# Side-chain swaps in a minibinder against a Bradyrhizobium helix-turn-helix protein

The surface covered by the binder lay mostly near the target's N terminus, where a loop led into an arginine-rich helix, and took in part of the C-terminal tail. The target was a putative helix-turn-helix domain-containing protein from Bradyrhizobium, possibly just one domain of it, and the binder was a 74-residue minibinder that faced it with two helices. All structures and binding outcomes here were computed, and none was measured.

Target sequence: MHHRHHSYLRPHRRRWGLTQQELAFLIGVKSRTAVSRIEGSKRRPSLDAVFLCMLIFNMPALELFPGLISELRASILSRASELYEELQGDPSKATRIKLDFLERLLARVERHRIQPSA

Starting binder sequence: MSIKEILEATKKESEKTYEKMQAILDLQDKFEALGKSNPKAKELAEKAQKIFNKLFDIFMEFMKIVRELLALLQ

Here is the predicted structure of the unmutated complex.
């Protein structure tokens, strides 16, 4: 069994005594099996499930699903770097604005690339 | 090995630590089931969950320190 992210959902659910079935009801999924798979990092939570868990447990997505954000950060870092290189040959003012934005984005994403959410 | 590489390795080892913590929760599920018919087992399962909550809090605090060290090195 192999997964690309990990979820801290199970410890938080158990802290408050919620069953998987009760959490499934609260986040609007049809079965506790979906919650079990999300907790075991065998299924990516839907966007709705992420936001509902943030509200239910009153904590940010990075603390609940740290692996999810790490994968997305890596993707944006790669894509932003590629776009930055592609645009560097154009001297226009509009492209300078885009390059400035990409520089700030790369710096921001790089600051968070190493930080684990725990 | 660079400090960055050490911190990335720490993140990976933390994933292994969390997997062991999940195995502890698997065992607690079994103790809670036993506690349905045994009052002493129920009491011990509740104490174990409370202790696990503290263990997880300590784990989360350690991970925050690792995050702060990574940010300091950037």
């Amino acid at each position: 069994m192999h997964h690309r992210h990990h979820s801290y959902l199970r410890p938080h659910r158990r802290r408050w005594g919620l069953t998987q079935q009760e959490l499934a009801f609260l986040i609007g999924v049809k079965s506790r099996t979906a919650v079990s798979r999300i907790e075991g990092s065998k299924r990516r939570p839907s966007l709705d499930a992420v936001f509902l868990c943030m509200l239910i447990f009153n904590m940010p997505a990075l603390e609940l699903f740290p692996g999810l954000i790490s994968e997305l950060r890596a993707s944006i870092l790669s894509r932003a770097s590629e776009l930055y290189e592609e645009l560097q040959g154009d001297p226009s003012k509009a492209t300078r604005i885009k390059l400035d934005f990409l520089e700030r984005l790369l710096a921001r994403v790089e600051r968070h690339r190493i930080q684990p959410s725990a | 090995m660079s400090i960055k590489e050490i911190l990335e390795a720490t993140k990976k080892e933390s994933e292994k630590t969390y997997e062991k913590m999940q195995a502890i929760l698997d065992l607690q599920d079994k103790f809670e089931a036993l506690g349905k018919s045994n009052p002493k087992a129920k009491e011990l399962a509740e104490k174990a969950q409370k202790i696990f909550n503290k263990l997880f809090d300590i784990f989360m605090e350690f991970m925050k320190i690792v995050r702060e060290l990574l940010a300091l090195l950037q």

Each candidate was made from the working design, meaning the best design up to that point, and compared with it. Swaps always refer to binder residues.

## 1. F52W

Binder F52, on helix 2, rested against target P11 and was swapped for tryptophan. The variant's affinity was estimated to be lower than that of the working design, and the swap was dropped.

The model could not place this binder reliably, so the new contacts were unknown. Proline offers a compact nonpolar surface that suits an aromatic ring, but the larger indole may not have fitted the available space.

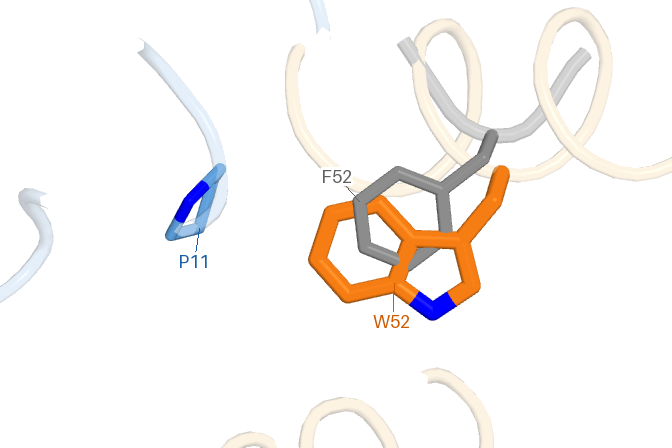
The F52W swap beside target P11, with the old side chain in gray, the new one in orange and target residues in blue. The close-ups each come from a single predicted structure, whose polar contacts are dashed; the text goes by what most predictions agree on, which may be fewer bonds.

## 2. D26Q

On helix 1, binder D26 formed a salt bridge with target R10. When it was changed to glutamine, the predicted result was impaired binding, and aspartate stayed.

No dependable bound structure emerged. Glutamine can accept hydrogen bonds from arginine but carries no charge, which suggested that the charge pairing with target R10 mattered.

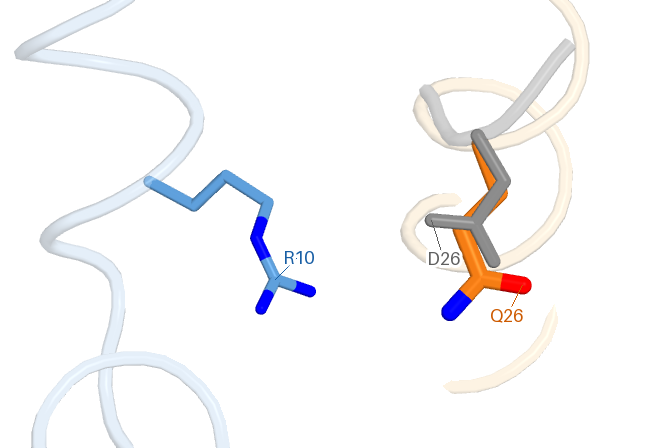
The D26Q swap next to target R10.

## 3. D29Y

The next swap put tyrosine in place of binder D29, a helix 1 residue that made salt bridges to both target R10 and R14. Predicted affinity came out far below that of the working design, so the candidate was set aside.

Its position on the target was uncertain. The likely cost was twofold: a carboxylate serving two arginines was removed, and a bulky neutral ring took its place.

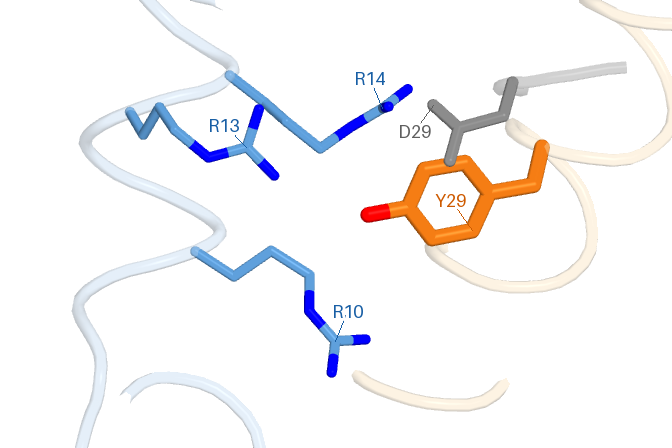
The D29Y swap with target R10, R13 and R14.

## 4. R67M

Binder R67, late in helix 2, lay against P116 in the target's tail. With methionine there, modelled binding was essentially unaffected, and the working design stood.

The methionine leaned on target Q115 instead, while binder Q22 lost a hydrogen bond to target R10. Methionine keeps a long, flexible chain without the charge, so the arginine's charge appeared dispensable in this pose.

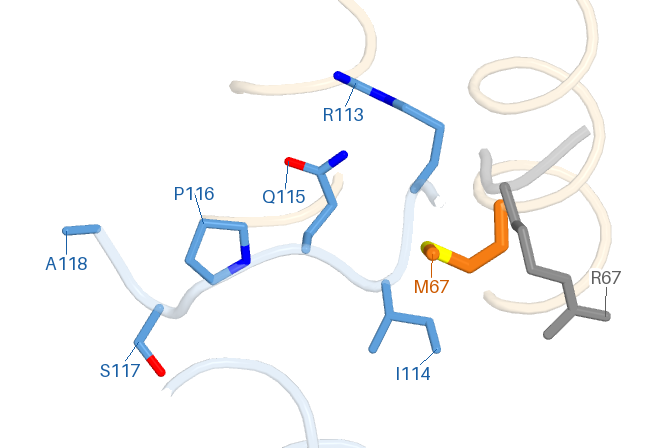
The R67M swap near target residues R113 to A118.

## 5. R67G

This candidate replaced the same arginine with glycine, removing the side chain that touched target P116. Against the working design it roughly tied on predicted affinity and was not adopted.

The glycine made no lasting contact, and binder E15 no longer lay against target H6. Since even deleting the side chain had little effect, its contact with the tail probably contributed little.

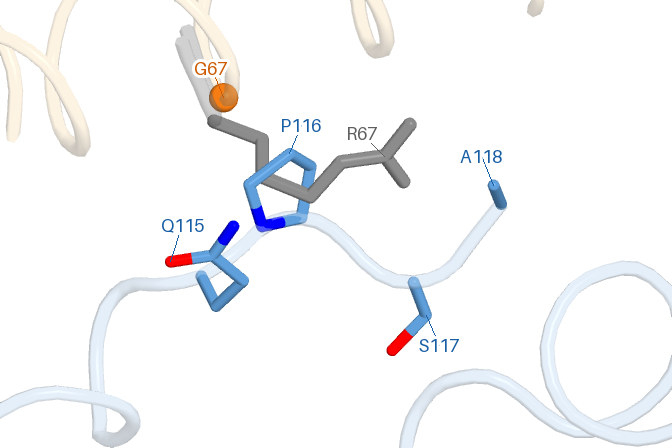
The R67G swap near target Q115, P116, S117 and A118.

## 6. R67W, L70F and A71L

Three swaps enlarged the nonpolar surface at the end of helix 2. Of the original binder residues, R67 touched target P116, while L70 and A71 had no stable contact. The variant's affinity was estimated to be close to that of the working design, and none of the three was kept.

Binder W67 spread across target I114, Q115 and P116, F70 met target I114, and L71 just grazed target R111. The added contact brought no predicted gain, perhaps because a terminal loop is too mobile to reward close packing.

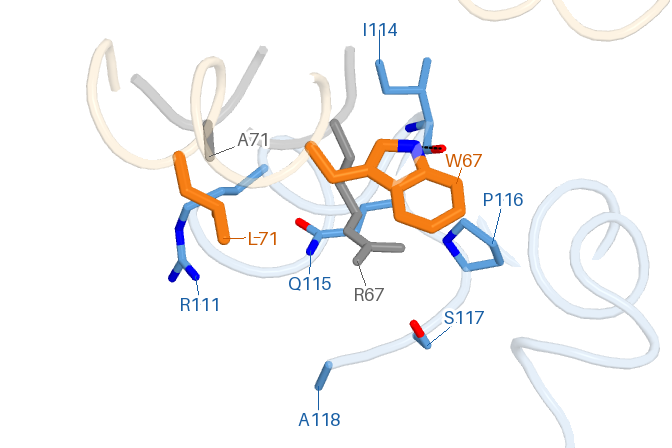
The R67W and A71L swaps with target R111 and I114 to A118.

## 7. K11M, F59V and R67S

Binder K11, on helix 1, had no persistent contact, while on helix 2, F59 rested on target Y8 and R67 on target P116. Changing them to methionine, valine and serine had no net effect on computed binding, so the working design was unchanged.

None of the new side chains held a contact with the target, and binder Q22 lost both its hydrogen bonds to target R10. The ring at binder position 59 seemed nonessential, although the other swaps could have masked a cost.

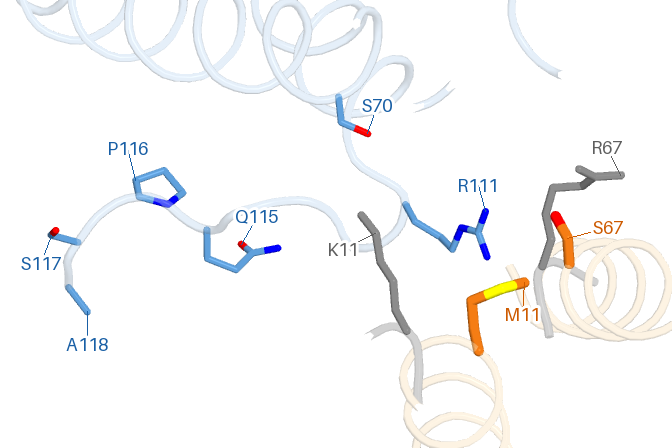
The R67S and K11M swaps with target S70, R111 and Q115 to A118.

## 8. K11Q, D57Y and M63Y

Of the binder residues swapped here, only D57 on helix 2 had a regular partner, forming a salt bridge with target R15. K11 on helix 1 and M63 on helix 2 had none. The candidate's predicted affinity was far lower than the working design's, and it was discarded.

The complex could not be modelled with confidence. Losing the acid opposite target R15 was a plausible cause, as was crowding by two new tyrosines, but no single swap could be blamed.

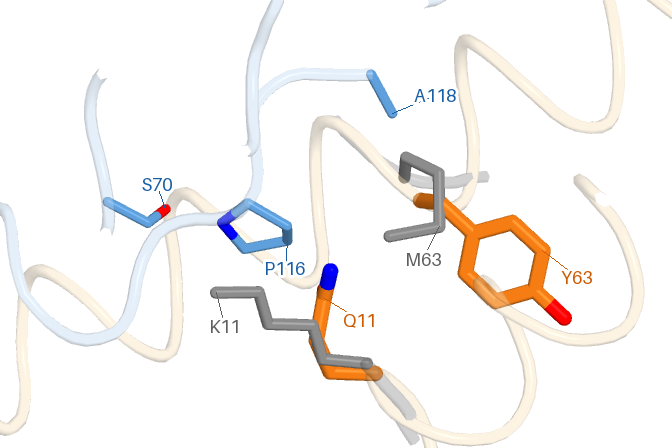
The K11Q and M63Y swaps, with the variant overlaid on the earlier design's pose, near target S70, P116 and A118.

## 9. Y18Q

Binder Y18, on helix 1, hydrogen-bonded to the backbone of target S7 and nestled against target S7, Y8 and P11. With glutamine in its place, predicted binding suffered badly, and the swap was rejected.

The model found no convincing placement. Glutamine can still form hydrogen bonds but has no flat ring to lay against the target, so the loss of aromatic packing was a likely explanation.

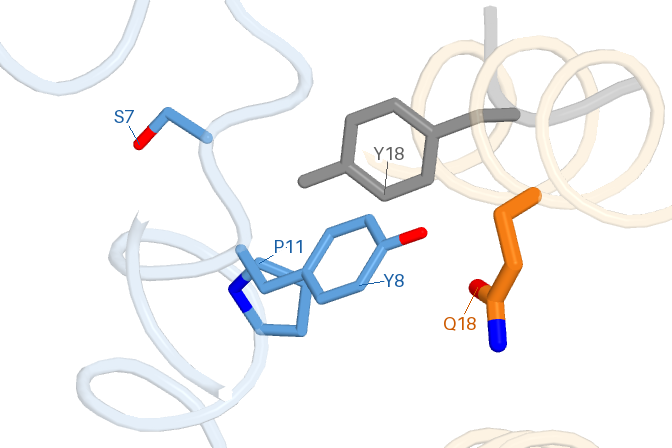
The Y18Q swap with target S7, Y8 and P11.

## 10. K4G

Binder K4, near the start of helix 1, had no regular contact with the target and was swapped for glycine. The variant was about level with the working design on predicted affinity and was not carried forward.

Glycine made no contact either. Elsewhere, binder E15 gained a hydrogen bond to target H6 and binder M21 met target Y8, while binder Y18 left target P11 and hydrogen-bonded to target S41. These small rearrangements apparently balanced out.

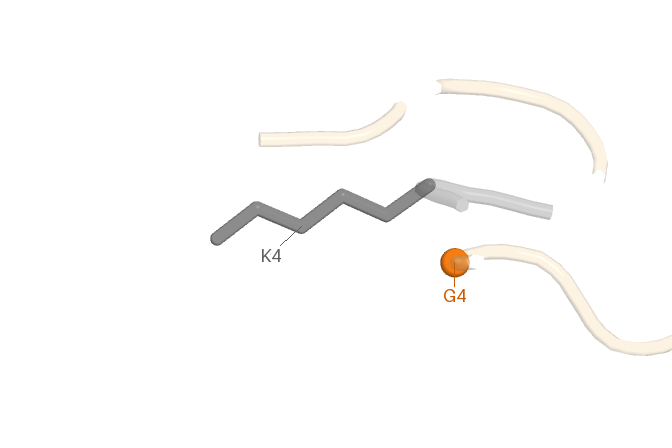
The K4G swap, with the old binder overlaid on the new pose and no target residue close enough to be drawn.

## 11. F56M

In the middle of helix 2, binder F56 lay against target Y8, P11 and H12. The methionine variant's affinity was estimated to be near that of the working design, so phenylalanine stayed.

The binder shifted, and M56 touched target P11, H12 and R15. Binder M21 and Q22 settled against target P11, and binder Y18 exchanged its contacts with target P11 and the S7 backbone for a hydrogen bond to target H12. Binder E15 left target H6. A flexible nonpolar chain seemed able to stand in for the ring.

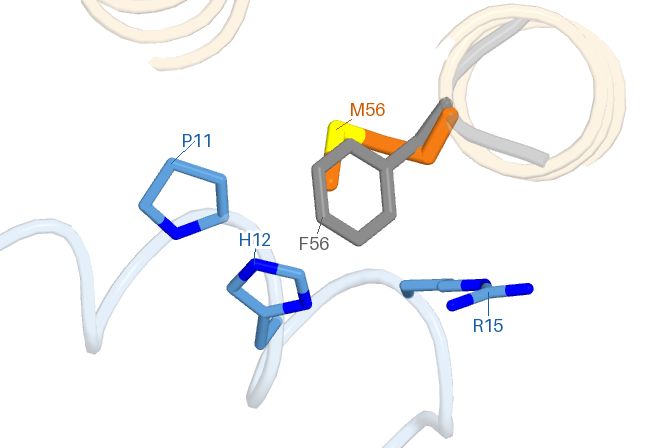
The F56M swap, with the old binder overlaid on the new pose, beside target P11, H12 and R15.

## 12. R67S

Binder R67, the helix 2 residue against target P116, was now changed to serine on its own. No net effect on binding was predicted, and the swap was not retained.

Serine had no stable contact, and binder Q22 lost a hydrogen bond to target R10. As with methionine and glycine, the result suggested that little depended on this side chain.

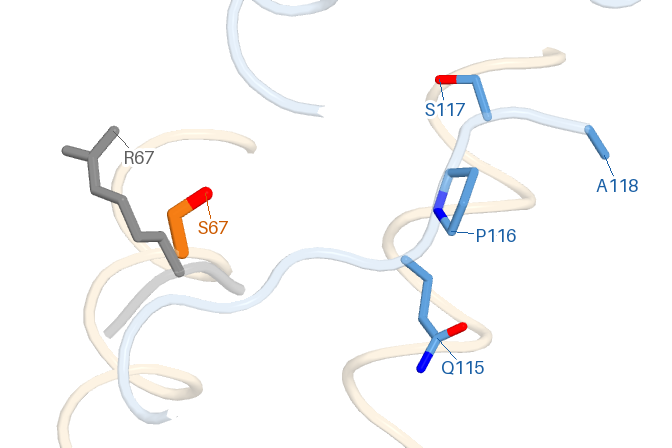
The R67S swap near target Q115 to A118.

## 13. V66K

Binder V66, on helix 2, held no consistent contact with the target and was swapped for lysine. Predicted affinity was higher than that of the working design, and this candidate took its place.

The lysine made no consistent contact either, but the binder shifted. Binder Q28 gained a hydrogen bond to target R14, binder F52 also reached that arginine, and binder M21 met target P11. Three contacts went: binder E15 with target H6, binder L25 with target P11, and the backbone hydrogen bond between binder Q22 and target R10. Closer engagement of target R14 may have helped, though the contacts did not show how lysine brought it about.

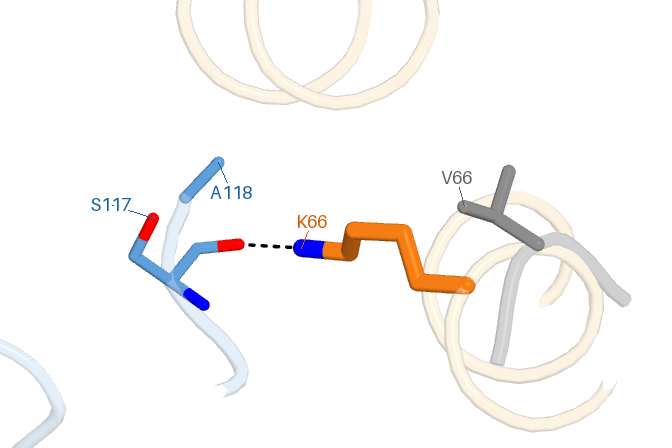
The V66K swap, with the old binder overlaid on the new pose, near target S117 and A118.

## 14. S14Q

On helix 1, binder S14 had no lasting partner on the target. With glutamine there, modelled binding improved, and S14Q joined V66K in the working design.

Glutamine found no partner either, and binder M63 lost its contact with target M59, so the contacts did not explain the gain. Glutamine generally favors helices more than serine does and might have steadied helix 1.

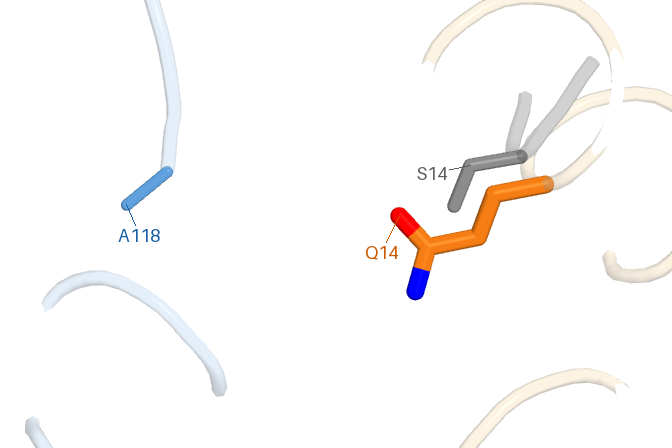
The S14Q swap near target A118.

## 15. K4E, K11M and Y18H

All three swaps lay on helix 1. In the working design, binder K4 brushed target I114, and binder K11 brushed target Q115 and P116. Binder Y18 hydrogen-bonded to the backbone of target S7 and rested on target Y8 and P11. The variant won on predicted affinity and became the working design.

Binder E4 and M11 both lay against target I114, and binder H18 kept only the contact with target Y8. Binder E15 gained a hydrogen bond to target H6, while binder M60 left target H12.

Histidine, unlike the glutamine in candidate 9, preserved an aromatic ring. Methionine suits an isoleucine neighbor, and losing two lysines while adding an acid may have suited the arginine-rich target. No swap was isolated in this background, so the credit belonged to the set.

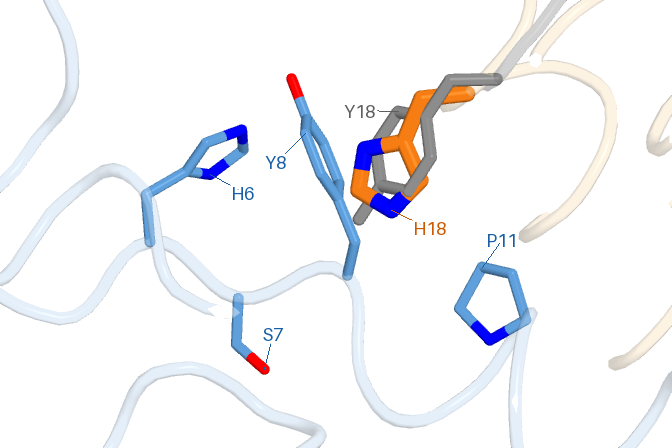
The Y18H swap with target H6, S7, Y8 and P11.

## 16. F52E

By this point binder F52, on helix 2, lay against target P11, R14 and R15. It was swapped for glutamate, and the variant's affinity was estimated to be far below that of the working design. Phenylalanine stayed.

No trustworthy bound structure was obtained. Despite the two nearby arginines, an acid did not suit this spot, probably because it could not cover the proline and the arginines' nonpolar stems as the ring had. Together with F52W, this pointed to a need for both the right size and a nonpolar face.

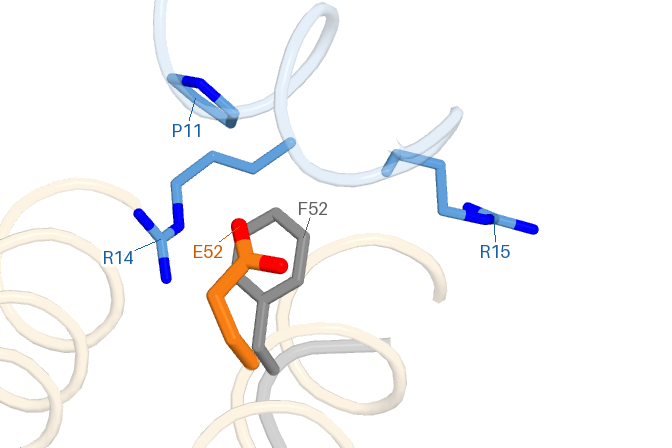
The F52E swap with target P11, R14 and R15.

## The resulting design and what the target wanted

The best design overall was candidate 15, carrying K4E, K11M, S14Q, Y18H and V66K. It was predicted to bind far better than the starting design, and its interface was modelled with confidence.

Final binder sequence: MSIEEILEATMKEQEKTHEKMQAILDLQDKFEALGKSNPKAKELAEKAQKIFNKLFDIFMEFMKIKRELLALLQ

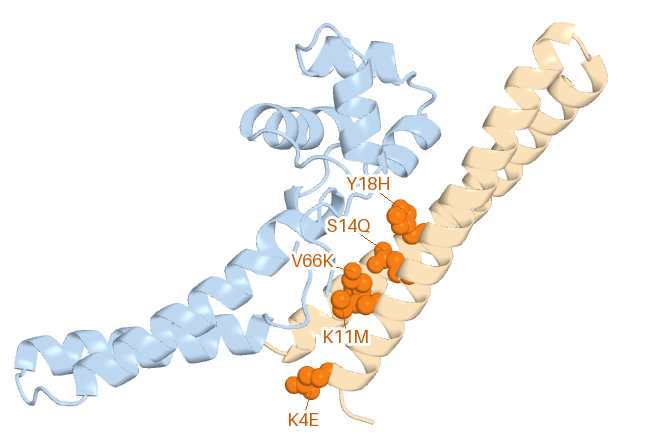
The whole final complex, with the target in pale blue, the binder in pale orange and the side chains that differ from the start as orange spheres.

The predictions favored an interface centered on target Y8 through R15. Binder positions 26 and 29 were best left as aspartates, with both pairing with target R10 and the second also with target R14. Binder Q22 and Q28 added hydrogen bonds to those two arginines in the final model. Around target P11, the predictions favored nonpolar cover: phenylalanine at binder position 52, and phenylalanine or methionine at 56. Binder position 18 appeared to need an aromatic ring against target Y8, either tyrosine or, with its accompanying swaps, histidine.

The edges looked more forgiving. Binder E4, L7 and M11 gathered on target I114 in the final model, but adding bulk against the tail from helix 2 had brought no predicted benefit. Binder R67 ended in a salt bridge with target E63, although it had been readily replaced in the earlier pose. Binder K66 and Q14 were favored without any steady contact of their own.

The predictions argued against neutralizing the acids opposite target R10 and R14, putting a flexible polar chain in place of the ring at binder position 18, and making binder position 52 larger or acidic.